Nanobody substitutions against bacterial ribosomal protein bL21

The starting design was a 126-residue nanobody (VHH) modelled against the bacterial large ribosomal subunit protein bL21, where it sat across a set of strands and a loop.

Target sequence: MFAVIRTGGKQYKVAQDDVLNIEKVAGDVGAELKIGEVLVLGGESPKTGAPLVEGASVTAEILAQGKGEKVVAFKKKRRKNTHRKRGHRQSFTQIKITAISA

Starting design: EVQLVESGGGVVQPGGSLRLSCAASGFTASISISYWYRQAAGIERELIASIFDDGATEYVKSVKGRFTISRDNSENTMYLQMNSLRAEDTGLYYCAKSVIYDNPDDPHEVDVYDYWGQGTLVTVSS

Predicted starting complex, target first:
């Protein structure tokens, strides 16, 4: 089973035990994070929302809080990123998916 | 480029039947979900039926048992068979599709795009 979640203005395809970086959310390392915006549940009994699947959520553990490379404005094509904003950095939160609830 | 074109709308009497079609073109994706929405005058567009790539379907309570969503993959066409039509079913019917594209730069990040047709009018009237 997998889920497509929305958090921080981005969408992620996740399964249980996945480790991934998402847009920064508040929380201490080791804290539980519950993501309630589920767009799609896939697998044996798939569901989709309009736009959100009601009653669905994803639970994760925060593994790290970090800072990454600068990113180009959202409407760029798939091209090499360049640094153009002085002093601005993208933060991220690393999470491990611990449960997908329908 | 993804395009959706609805057809089959018209005027029908209460208790009648109508079949809507939605022709889709211009996409390949690992996951897509197809939908019918409707919009009566002055209210928000509502989801009424959906169909997944594996053929699983969902319906809202107000149409369940009267409407059937189906798909012909060889024609890239989705259908809505509407039976036992009522005046409250009058509205503009849209087909829609959510397509999920993998981001080649991040195996977990995806782009979800929603595509809409132009709508086809269904009027249920004496």
């Amino acid at each position: 089973m997998f889920a497509v979640i929305r958090t921080g203005g981005k969408q992620y395809k996740v399964a249980q035990d996945d480790v991934l970086n998402i847009e920064k959310v508040a929380g201490d390392v080791g804290a539980e994070l519950k993501i309630g915006e589920v767009l799609v549940l896939g697998g044996e009994s798939p569901k989709t929302g309009a736009p959100l699947v009601e009653g669905a959520s994803v639970t994760a553990e925060i593994l790290a809080q970090g800072k990454g490379e600068k990113v180009v404005a959202f409407k760029k094509k798939r091209r090499k990123n360049t640094h153009r904003k002085r002093g601005h950095r993208q933060s991220f939160t690393q999470i491990k998916i611990t449960a997908i609830s329908a | 480029e993804v395009q959706l074109v609805e057809s089959g709308g018209g005027v029908v009497q209460p208790g009648g039947s109508l079949r809507l079609s939605c022709a889709a073109s211009g996409f390949t994706a690992s996951i897509s979900i197809s939908y019918w929405y409707r919009q009566a005058a002055g209210i928000e567009r509502e989801l009424i039926a959906s169909i997944f790539d594996d053929g699983a379907t969902e319906y809202v309570k107000s149409v369940k048992g009267r409407f059937t969503i189906s798909r012909d993959n060889s024609e890239n066409t989705m259908y809505l068979q509407m039976n036992s039509l009522r005046a409250e079913d009058t509205g503009l019917y849209y087909c829609a599709k959510s397509v999920i594209y993998d981001n080649p730069d991040d195996p977990h990040e995806v782009d979800v795009y929603d595509y809409w047709g132009q709508g086809t009018l269904v009027t249920v009237s004496s």

Residues are numbered sequentially along each chain, not by an antibody scheme. The binder's CDR3 paired with a target strand through backbone hydrogen bonds, from H108 to target K13 and from V110 to target Q11. Binder I33 and Y35 in CDR1, F52 and A56 in CDR2, and framework L47 met the target loop between P46 and A50. All structures and outcomes here are computed predictions, not laboratory measurements.

Mutant 1. The D54N variant gave a gain in predicted affinity. In CDR2, D54 had only grazed target G43 and P46, whereas N54 hydrogen-bonded to the G43 backbone and rested against P46. An amide can donate a hydrogen bond where a carboxylate cannot, which may explain the gain despite the loss of a salt bridge between binder E109 and target K10. This mutant became the current lead.

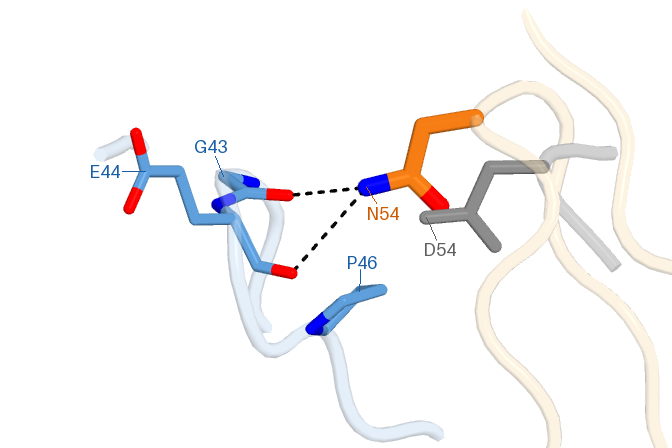
D54N near target G43, E44 and P46, with the old side chain gray, the new one orange and target residues blue. Only one of the repeated predictions is pictured each time, with dashes for its possible hydrogen bonds; some don't hold up in repeat predictions, and the text doesn't count them.

Mutant 2. It seemed that S50V, placed in the current lead, was inconsequential for predicted binding. Valine at this CDR2 position pressed against target T48, which serine had scarcely reached, but binder E58 lost its contact with target K47. The two changes may have offset each other, and S50 stayed.

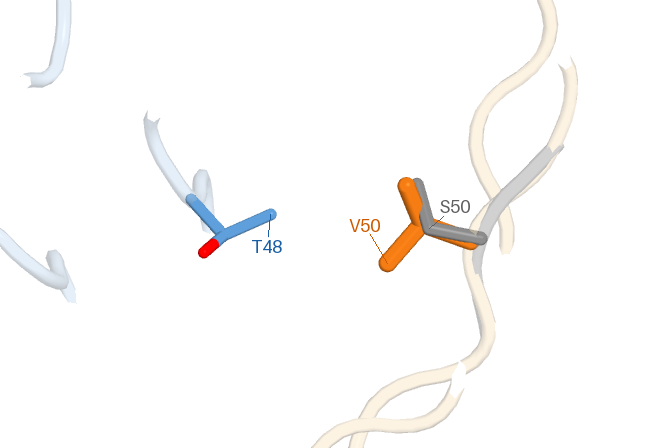
S50V beside target T48.

Mutant 3. The modelled affinity of the E58Y variant came out behind that of the current lead. E58 in CDR2 had lain against target K47, while tyrosine found no stable partner. A flexible polar side chain probably suited this edge of the loop better than a bulky ring. The salt bridge from binder E109 to target K10 returned without making up the difference, and the substitution was dropped.

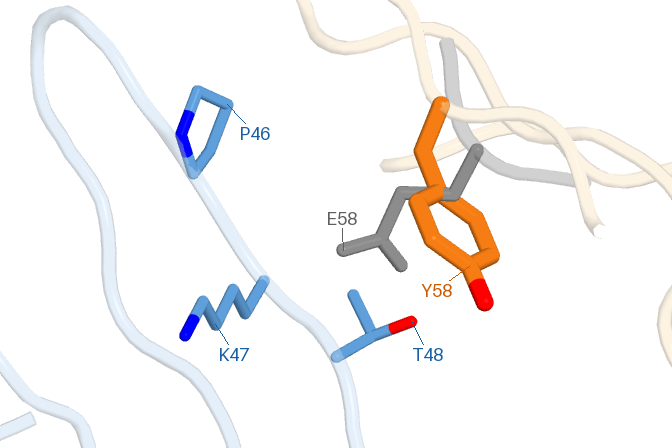
E58Y with target P46, K47 and T48.

Mutant 4. The I31Q variant's predicted engagement with the target remained steady. In CDR1, nonpolar contact with target K13 gave way to a hydrogen bond to the same residue. Lysine offers both a hydrocarbon stem and a polar tip, so the trade was plausibly even. I31 was retained.

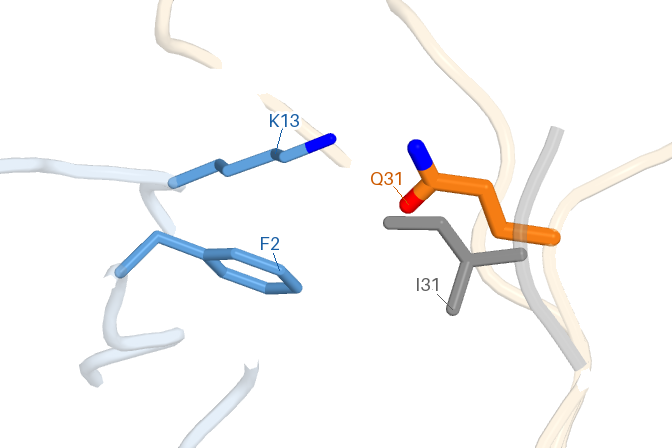
I31Q with target F2 and K13.

Mutant 5. For F52V, computed binding weakened relative to the current lead. The CDR2 phenylalanine had spanned target P46, K47 and T48, but valine reached only P46. Binder N54 also lost its bond to target G43, and binder E58 its contact with target K47, suggesting that the ring helped seat its neighbours. F52 stayed.

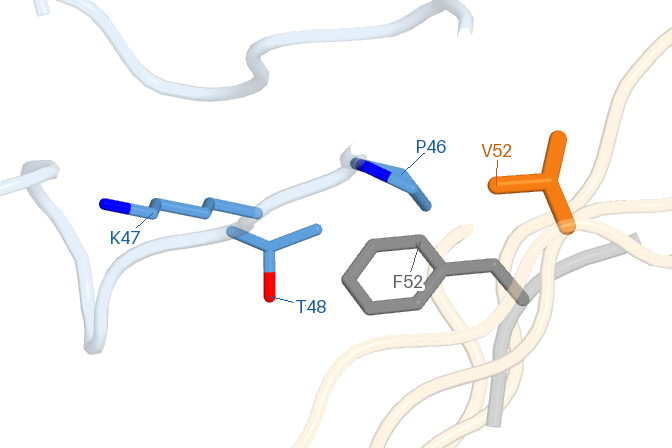
F52V against target P46, K47 and T48.

Mutant 6. The V110T variant showed a loss of predicted affinity. Threonine kept this CDR3 position's backbone bond to target Q11 and its packing against Q11 and Y12, and binder E58 and E109 even gained salt bridges to target K47 and K10. The contacts did not explain the loss, although a hydroxyl may be costly where a methyl group had packed. V110 was kept.

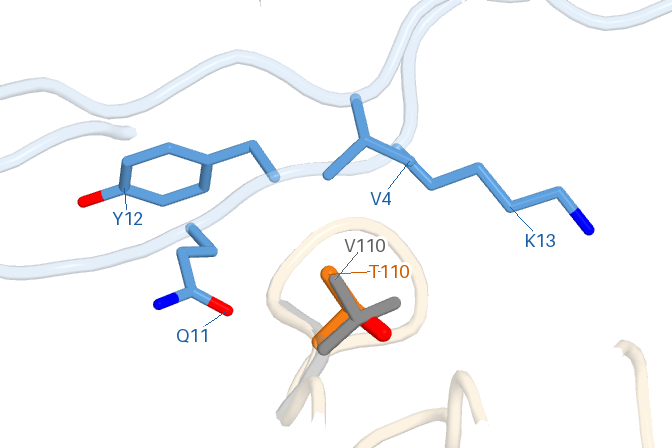
V110T among target V4, Q11, Y12 and K13.

Mutant 7. Placed in the current lead, S50A appeared favorable to predicted binding. Alanine, like serine, only brushed target T48, so the contacts offered no clear reason. One possibility is that it removed a poorly satisfied hydroxyl without adding the bulk of valine. The current lead now carried D54N and S50A.

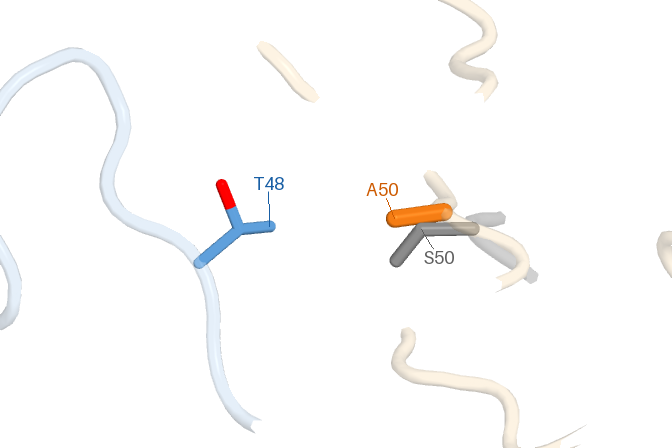
S50A beside target T48.

Mutant 8. The computed affinity of the V110L variant came out far behind that of the current lead. Leucine kept the backbone bond to target Q11 and the contacts with Q11 and Y12, and also reached V4 and K13, while binder Y37 met target A50. The added contacts did not account for so large a drop, but the longer side chain may have fitted poorly against the strands. It was not carried forward.

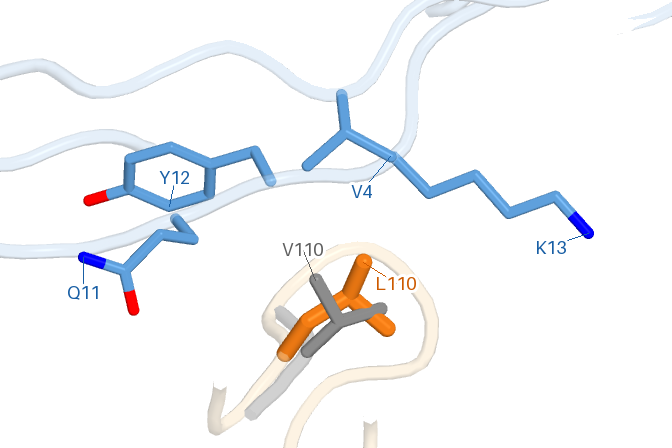
V110L among target V4, Q11, Y12 and K13.

Mutant 9. With D111N, engagement with the target was predicted to hold steady. Both side chains at this CDR3 position made only glancing contact with target Q11, so the charge probably mattered little there. D111 remained.

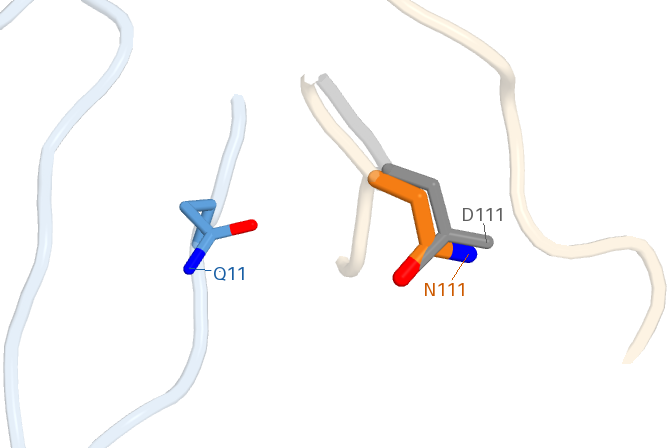
D111N beside target Q11.

Mutant 10. The prediction for F52M was weaker binding than in the current lead. Methionine kept target P46 but exchanged K47 and T48 for F2, G42 and G43 as the nanobody moved. Binder I31 gained contact with target K13, and binder Y37 and S98 with target T48, but binder I33 left target V40 and T48, and binder L47 left target A50. A flexible hydrophobic chain apparently could not stand in for the flat ring, and it was set aside.

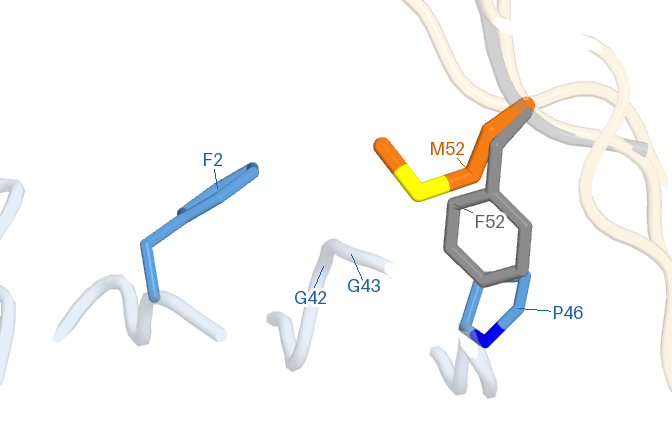
F52M with target F2, G42, G43 and P46, the old binder overlaid on the new pose.

Mutant 11. The Y35W variant gave a large loss of predicted affinity. Y35 in CDR1 had both packed against target T48 and hydrogen-bonded to it, and tryptophan kept only the packing. The missing hydroxyl, the larger ring or both were likely responsible, and a new contact between binder I31 and target K13 did not compensate. Y35 stayed.

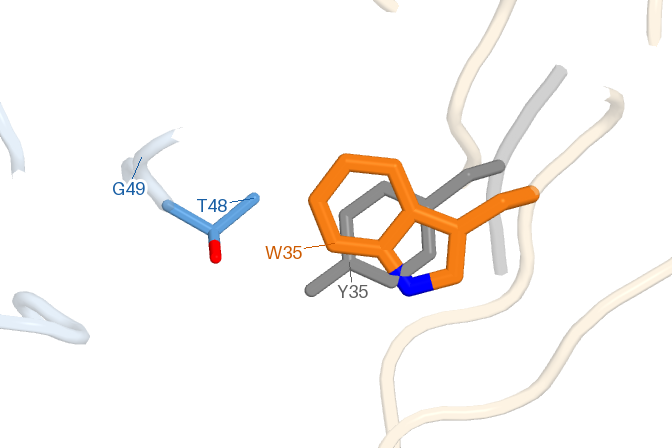
Y35W with target T48 and G49.

Mutant 12. In the current lead, H108F seemed to make little difference to predicted binding. Phenylalanine preserved the CDR3 backbone bond to target K13 and the packing against D18 and L20, lost the hydrogen bond to D18, and added contact with V19. This suggested that the side-chain bond was replaceable as long as a ring covered the patch. H108 was retained.

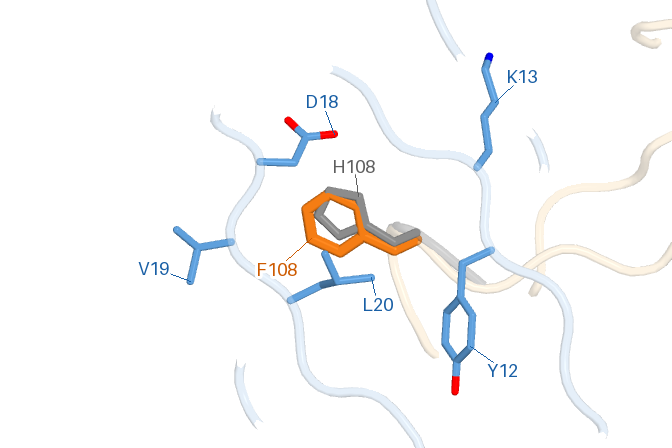
H108F with target Y12, K13, D18, V19 and L20.

Mutant 13. F52V was tried again, now alongside S50A, and its modelled affinity came out far behind that of the current lead. The nanobody could not be placed reliably, so there were no new contacts to interpret. The result was consistent with a need for the ring across target P46, K47 and T48, and valine was again rejected.

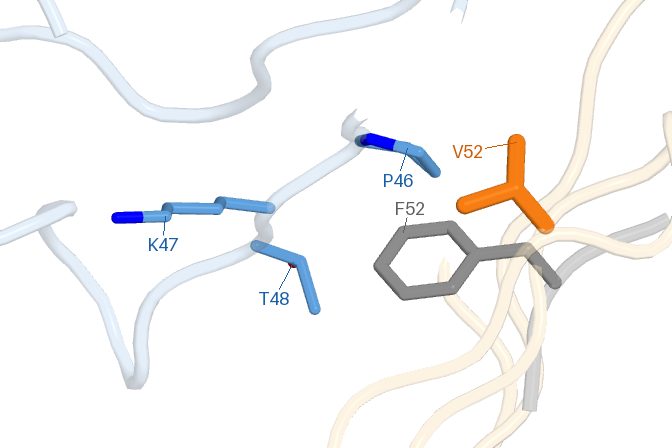
F52V with target P46, K47 and T48.

Mutant 14. The F52D variant's predicted engagement with the target faded. Aspartate replaced the ring's packing with a hydrogen bond to the target G43 backbone, and the nanobody settled differently. Binder I31, A50 and E58 picked up target K13, P46 and S45, respectively, while binder I33, L47 and A56 lost target T48, A50 and P46. A small charged group presumably could not cover the loop as the ring had, and F52 was kept.

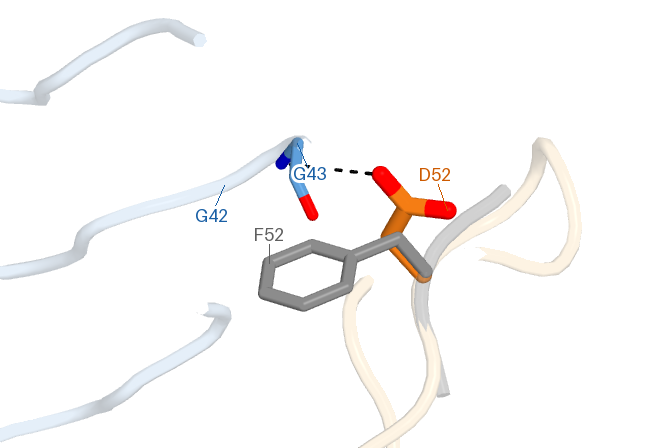
F52D with target G42 and G43, the old binder overlaid on the new pose.

Mutant 15. For H108V, computed binding was much weaker than in the current lead. Histidine had bonded to target K13 and D18 and lain against D18 and L20, but with valine no dependable arrangement of the complex emerged. Since phenylalanine had been tolerated, the short, branched side chain probably failed to cover that surface. H108 stayed.

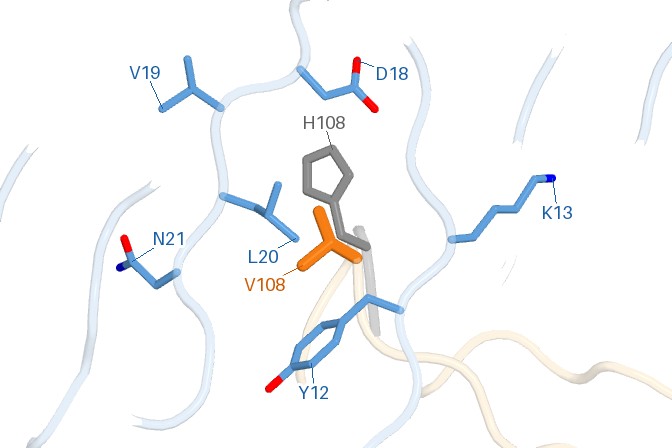
H108V with target Y12, K13 and D18 through N21.

Mutant 16. The E58Q variant brought a gain in predicted affinity. In the current lead, E58 had touched target K47 and hydrogen-bonded to the T48 backbone, and glutamine kept just the hydrogen bond. Contacts alone did not explain the gain, though a neutral amide may cost less to pull out of water against a backbone. The substitution was carried forward.

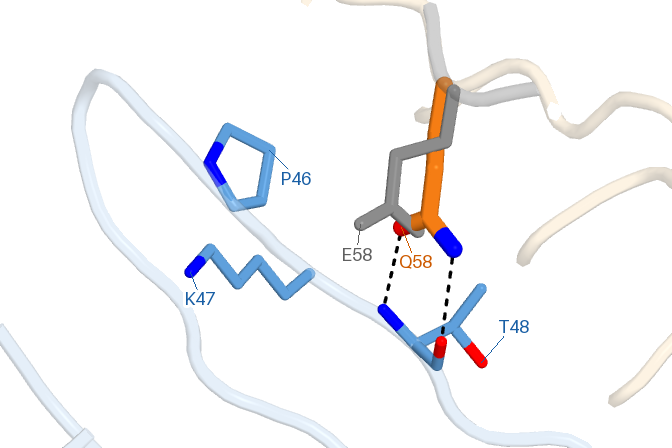
E58Q with target P46, K47 and T48.

The best design overall combined D54N, S50A and E58Q, all in CDR2. It ranked far above the starting design in predicted binding, and its interface was modelled with confidence.

Final design: EVQLVESGGGVVQPGGSLRLSCAASGFTASISISYWYRQAAGIERELIAAIFDNGATQYVKSVKGRFTISRDNSENTMYLQMNSLRAEDTGLYYCAKSVIYDNPDDPHEVDVYDYWGQGTLVTVSS

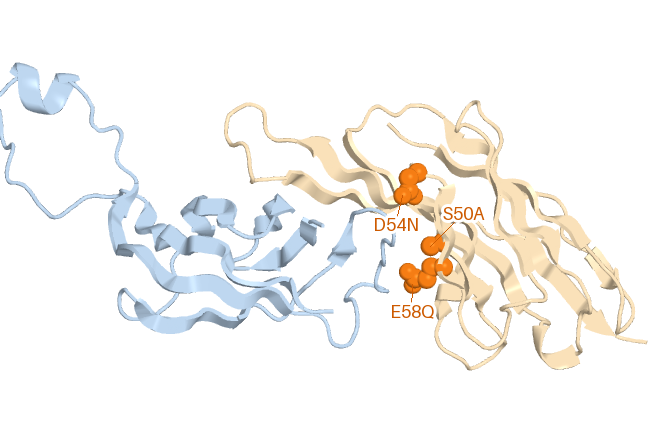
The whole final complex, with the target pale blue, the binder pale orange and the side chains that differ from the start as orange spheres.

The predictions favored a binder that held both the target's G43 to A50 loop and its strand around Q11 to K13. On the loop, they favored phenylalanine at binder position 52 and a hydrogen-bonding tyrosine at 35, supported by I33, L47 and A56. Nearby they preferred a small alanine at 50, and neutral amides at 54 and 58 that bonded to the target backbone. On the strand, they favored CDR3 backbone pairing, with a ring at 108, either histidine or phenylalanine, and a compact nonpolar valine at 110. Binder positions 31 and 111 each tolerated the amide tried there.

The predictions disfavored removing the ring at 52 or 108, tryptophan at 35, tyrosine at 58, and a larger or more polar residue at 110. Extra contacts or salt bridges were not in themselves a sign of better predicted binding.